Mutating a nanobody against a pyridoxamine 5'-phosphate oxidase domain protein

The target was a pyridoxamine 5'-phosphate oxidase N-terminal domain-containing protein from Actinomycetota.

Target sequence: MTEPLPANVRAFVEAQPVGILATTRPDGSIRQSLVYHVLDGDRIEISTLGSRAKARDVARIGRASYCVPAHERPFASVTLEGPARIVTEGAGAITTALFGKIFGTPPDPPLTDEAVAAMDRVILELTVARAYGASYLPED

Starting nanobody, numbered sequentially along the chain: DVQLQESGGGLVQAGGSLRLSCAASGSINRMLILGWWRQAPGKEREFVARIYLGDSPELADSVKGRFTISIDSAENTLALQMNRLKPEDTAVYYCFALDDGNYWGQGTQVTVSS

Backbone model:
Amino acid sequence: MTEPLPANVRAFVEAQPVGILATTRPDGSIRQSLVYHVLDGDRIEISTLGSRAKARDVARIGRASYCVPAHERPFASVTLEGPARIVTEGAGAITTALFGKIFGTPPDPPLTDEAVAAMDRVILELTVARAYGASYLPED
Amino acid sequence: DVQLQESGGGLVQAGGSLRLSCAASGSINRMLILGWWRQAPGKEREFVARIYLGDSPELADSVKGRFTISIDSAENTLALQMNRLKPEDTAVYYCFALDDGNYWGQGTQVTVSS
């Protein structure tokens, strides 16, 4: 981690439900998909299936780019880049937190790592090394 | 990506029943949320029913007791059983899945005549 996220960027990213994930296909071309996320420290956590192409891209390349657009005016965005990996440890807790963010009420009891693994569910984790495009965000 | 395709829509008399089905390209029982939304002419899309993995189904108050949502794992389909249909149920019905993002079907028309 070379630069921690500024408070206004963190607040913006936490407030948005979705972003556009860019990963690299085997032929070097770009794959984009709209995904839900949670922010934990300087890490973007995305719950997905291990069999999904975006997850396989990350497992192979170890990098991703993630653009978080505002859902309303003024239309701002922040792009987050860095190392990315596929994680299974802690996936139950992260998927539980994601449910809470999307629906306001997390699963109770919380999902376990074993439960989500039985569904082939993994976490695509982006460690934010660079953030840019924040010029229209409110200041602290 | 997940592709969803609805079927079972049509014209039905008030008080009648219809069963909608939604086929998925991926394993449907591994989705975080599965559900049905509908859109009547000139109105916004509204929630009808959803099912959370490992949880009880949730239905909109306007359809509670009349509609049932279910998963057929063997057929890899999501179903909506609609009983005691009313003209107010006339809409395009959309299959919905949430996983890493949102996935929508193209919709099937349900028309309830008086």

Nothing here was measured; every structure and outcome came from a predictive model.

The first variant carried R to N at position 30 in CDR1 and Y to R at position 52 in CDR2, and the model predicted it to be a stronger binder than the starting template. N30 kept the contact with target M119 and the backbone hydrogen bond to R121, adding packing on L49 and a hydrogen bond to the M119 backbone. Where tyrosine had grazed target F103, binder R52 lay against F99 and bonded to the T105 backbone. Either mutation could have helped, and both entered the template.

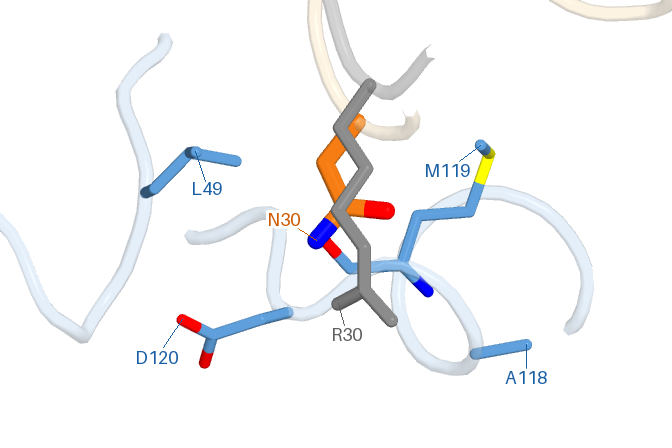
R to N at position 30, with the old side chain gray, the new one orange, and target L49, A118, M119 and D120 blue. Here and below, any dashes link polar atoms that lie close in one sampled model; the text goes by what most predictions agree on, which may be fewer bonds.

With N to S at position 29, R to K at position 52 and G to N at position 101, predicted binding trailed that of the template. The model found no reliable pose, leaving the cause unclear. Lysine may have failed to reproduce arginine's contacts with target F99 and T105, or asparagine may have crowded target L34, V35 and Y36. The template was retained.

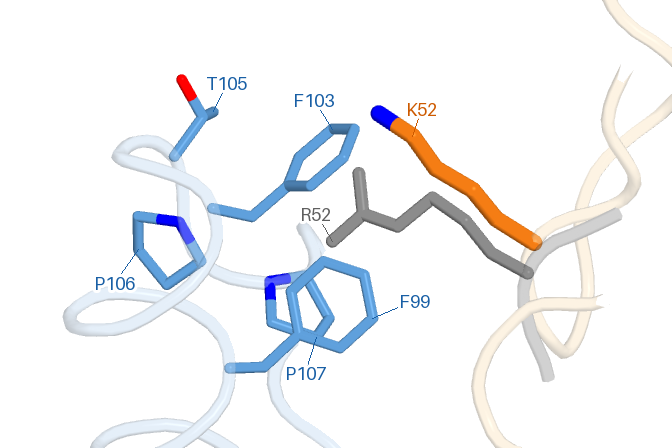
R to K at position 52, with target F99, F103 and T105.

The variant with L to V at position 98 and N to D at position 102, both in CDR3, was predicted to bind more strongly. V98 still packed against target Y36 and F103, and D102 preserved the hydrogen bond and packing with Y36. Binder D99 newly reached target L49, but otherwise the contacts offered little explanation. Both mutations were carried forward.

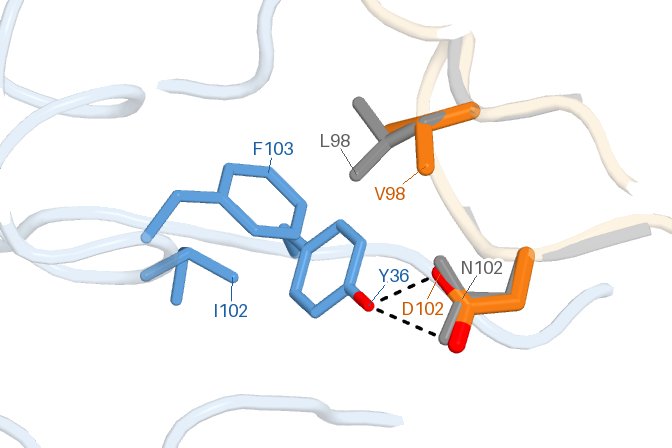
L to V at position 98 and N to D at position 102, with target Y36, I102 and F103.

With G to N at position 54 and D to L at position 55, the binder ranked alongside the template in predicted binding. Neither CDR2 position had held a steady contact before. N54 now only brushed target D108, P109 and L111, L55 remained unengaged, and binder R52 lost its hold on target T105. The template stayed unchanged.

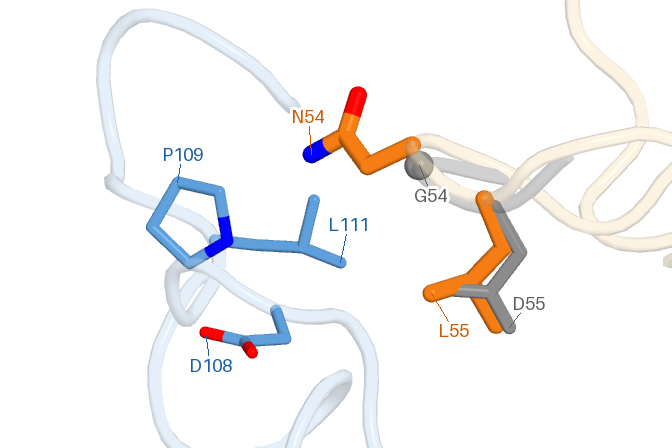
G to N at position 54 and D to L at position 55, with target D108, P109 and L111.

The variant combining N to H at position 29, M to F at position 31 and L to V at position 53 was predicted to gain affinity. Positions 29 and 31 remained peripheral. V53 added target F99 to leucine's partners, L111 and M119, suggesting that the shorter branched side chain fitted this hydrophobic patch well. Binder N30 lost its hydrogen bond to target M119, which was apparently dispensable. All three mutations joined the template.

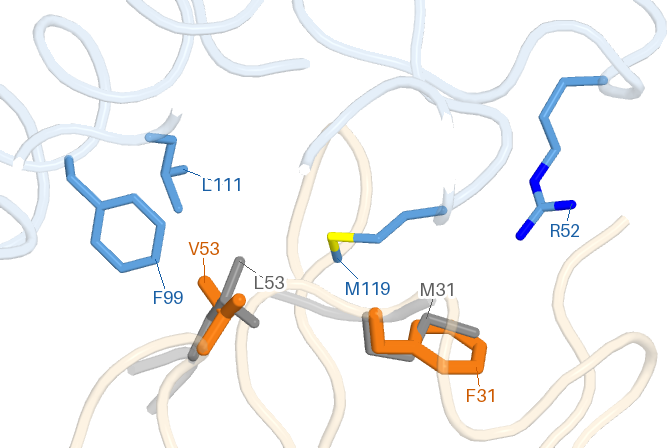
L to V at position 53 and M to F at position 31, with target R52, F99, L111 and M119.

When introduced together, L to Q at position 32 and D to E at position 99 impaired modelled binding. L32 had rested against target T95, F99 and R121, whereas the polar glutamine kept only F99. The longer E99 retained the salt bridge to target R52 but exchanged the one to R121 for a backbone hydrogen bond. Binder N30 also lost its bond to R121, and binder I33 and R52 came away from F99, suggesting a wider disturbance. Neither mutation was kept.

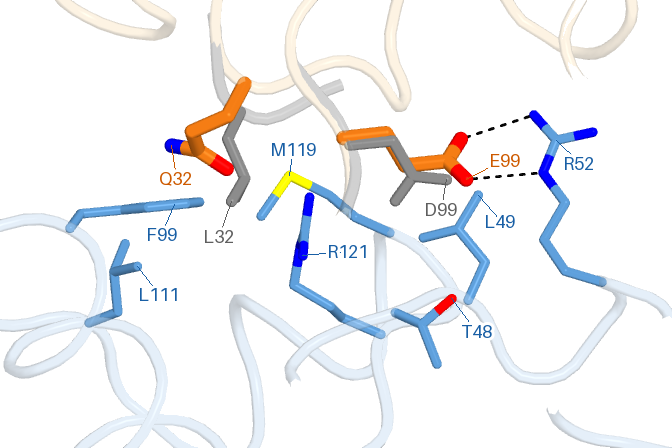
D to E at position 99 and L to Q at position 32, with target L49, R52, F99 and R121.

The model predicted that L to I at position 32 with V to D at position 98 made a far weaker binder, and the template stood. No trustworthy pose emerged. Valine had sat against target Y36 and F103, where burying a charge would plausibly be costly, although isoleucine's different branching could also have upset the packing at position 32.

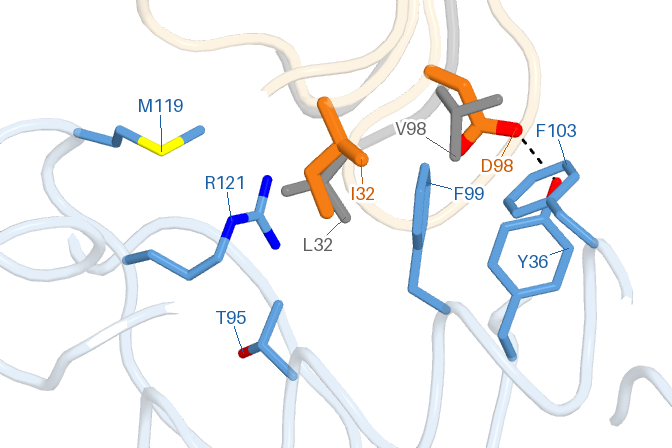
L to I at position 32 and V to D at position 98, with target Y36, T95, F99, F103 and R121.

After V to L at position 53 and D to M at position 100, computed binding fell far behind the template's, and both were dropped. The binder could not be placed with confidence. Leucine had been accommodated at position 53 earlier, so suspicion fell on methionine, which could replace neither aspartate's hydrogen bond to target T48 nor its salt bridge with target K54.

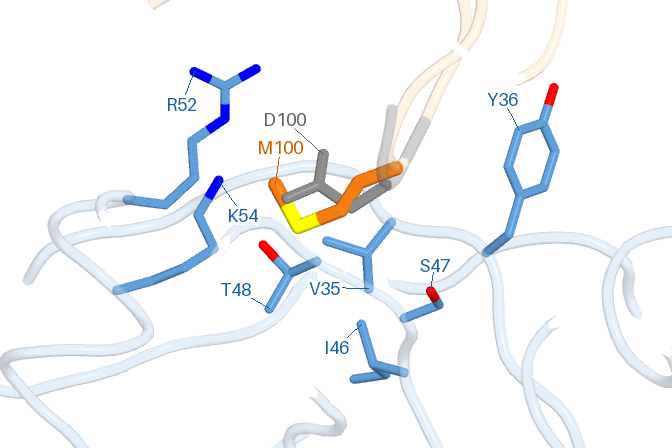
D to M at position 100, with target V35, Y36, T48 and K54.

The variant with F to R at position 31, D to V at position 102 and Y to V at position 103 was expected to bind far less strongly. R31 brought a positive charge near target R52, presumably causing repulsion. V102 still touched target Y36 but lacked the hydrogen bond, and V103 lost tyrosine's light contact with target K54. Binder N30's bond to target R121 also disappeared. None of these mutations was adopted.

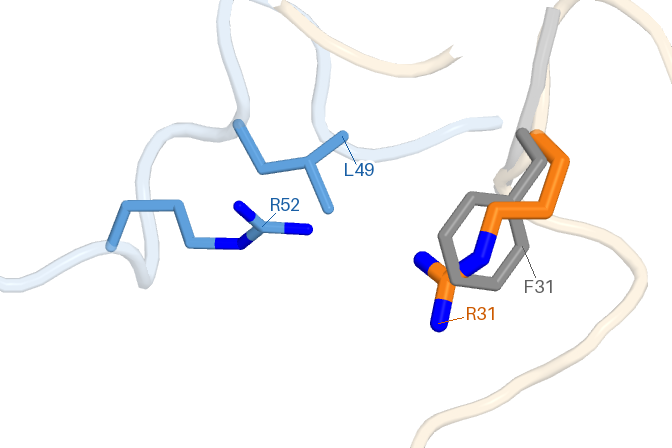
F to R at position 31, with target L49 and R52.

With I to V at position 33, G to P at position 101 and D to E at position 102, the binder was predicted to rank below the template, which was retained. V33 and E102 kept their predecessors' partners, and proline packed more fully on target L34 and Y36 than glycine had. The cost may have arisen elsewhere: binder N30 lost its contacts with target M119 and R121, and D100 its packing on V35.

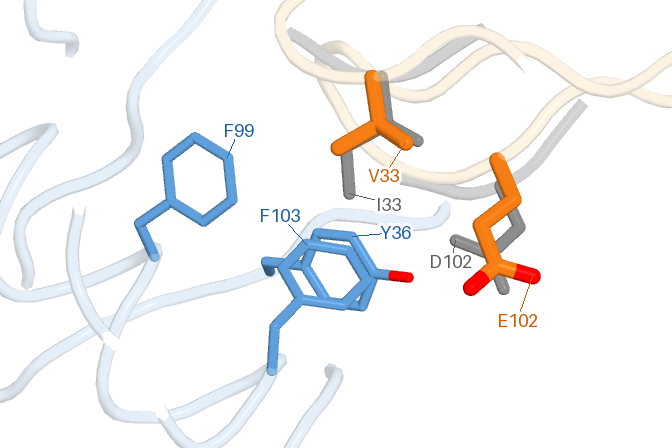
I to V at position 33 and D to E at position 102, with target Y36, F99 and F103.

G to N at position 54 and D to L at position 55 were tried again, and this variant was expected to gain affinity. Both previously idle positions engaged the target. N54 lay against P107 and P109 and hydrogen-bonded to the backbones of D108 and P109, while the nonpolar L55 met F99, T105 and P107. These gains apparently outweighed losses that included binder R52's bond to T105. Since the pair's earlier appearance, the template had acquired H29, F31 and V53, which may have repositioned the loop. Both mutations were carried forward.

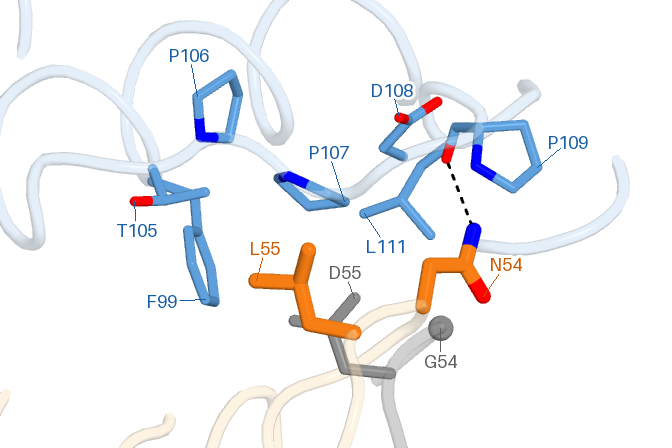
G to N at position 54 and D to L at position 55, with target F99, T105, P107, D108 and P109.

Introducing L to W at position 55 and D to M at position 102 impaired predicted binding. Tryptophan kept only target T105, and binder N54 lost its packing on P107 and its bond to D108, as though the bulky ring had displaced the loop. M102 merely skimmed target Y36 and F103, without aspartate's hydrogen bond. The variant was set aside.

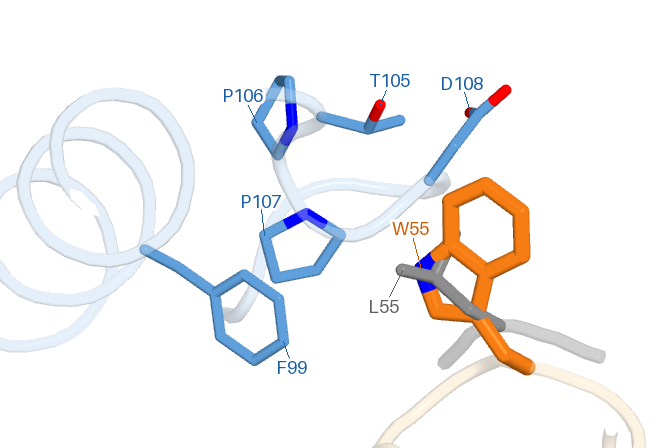
L to W at position 55, with target F99, T105, P107 and D108.

The variant with I to M at position 33 and D to S at position 99 was predicted to be a stronger binder, and it became the template. Serine gave up the salt bridges to target R52 and R121 but hydrogen-bonded to R121, so charge seemed unnecessary there. M33 kept target F103 and released F99. Binder R52 gained packing on F103 and N54 on D108, while L32 and V53 lost some of theirs. These mixed changes did not clearly explain the gain.

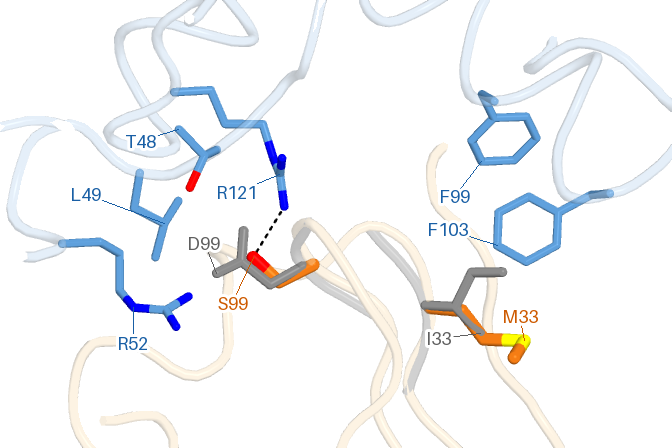
D to S at position 99 and I to M at position 33, with target R52, F99, F103 and R121.

With S to T at position 99 and Y to F at position 103, predicted binding resembled that of the template, which stayed in place. T99 kept only the backbone hydrogen bond to target R121, and removing tyrosine's hydroxyl eliminated a bond to target R52. Neither lost bond therefore appeared essential.

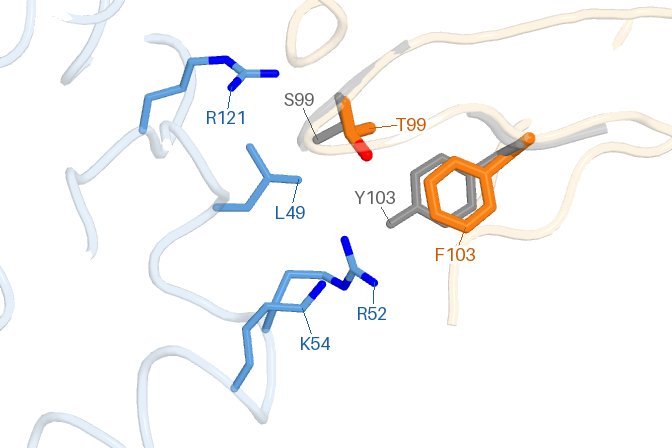
S to T at position 99 and Y to F at position 103, with target L49, R52, K54 and R121.

The variant with F to Y at position 31, V to F at position 53 and S to A at position 99 was predicted to bind less strongly and was not kept. Y31 remained peripheral, and A99, like threonine, preserved the backbone bond to target R121. F53 pressed against target L111 and M119, but binder N54 lost its hold on P107 and D108, suggesting that the larger ring pushed its neighbour away.

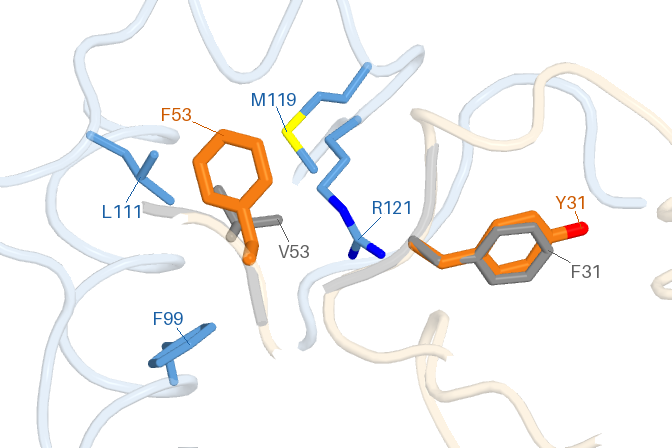
V to F at position 53 and F to Y at position 31, with target F99, L111, M119 and R121.

The best design overall was the template that acquired M33 and S99. It was predicted to bind far better than the starting nanobody, with a confidently modelled interface.

Final sequence: DVQLQESGGGLVQAGGSLRLSCAASGSIHNFLMLGWWRQAPGKEREFVARIRVNLSPELADSVKGRFTISIDSAENTLALQMNRLKPEDTAVYYCFAVSDGDYWGQGTQVTVSS

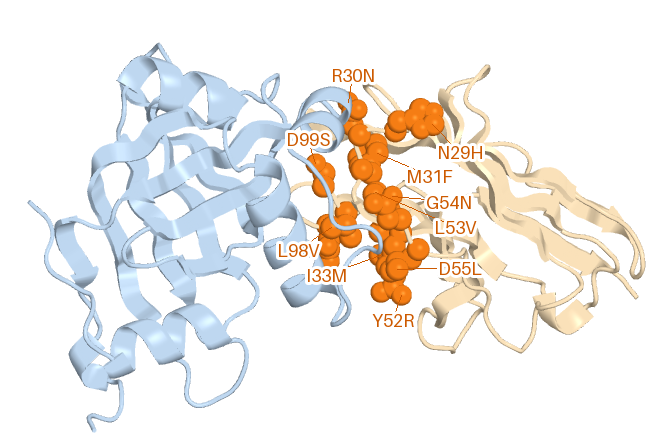
The final complex, with the target pale blue, the binder pale orange and side chains that differ from the start shown as orange spheres.

The predictions favored hydrophobic side chains against the target's aromatic residues: binder L32 and M33 on F103, V98 on Y36 and F103, and L55 on F99, with binder R52 lying along F99 and F103. They also favored short polar anchors: binder N30 and a small residue such as S99 at target R121, N54 on the D108 and P109 backbone, D102 at Y36, and D100 bonding to Y36 and T48 while pairing with target R52 and K54.

Because mutations always came in groups, individual preferences remained inferences. Within that limit, the predictions argued against positive charge at binder position 31, negative charge at 98, large aromatic rings at 53 or 55, and replacement of L32, D100 or D102.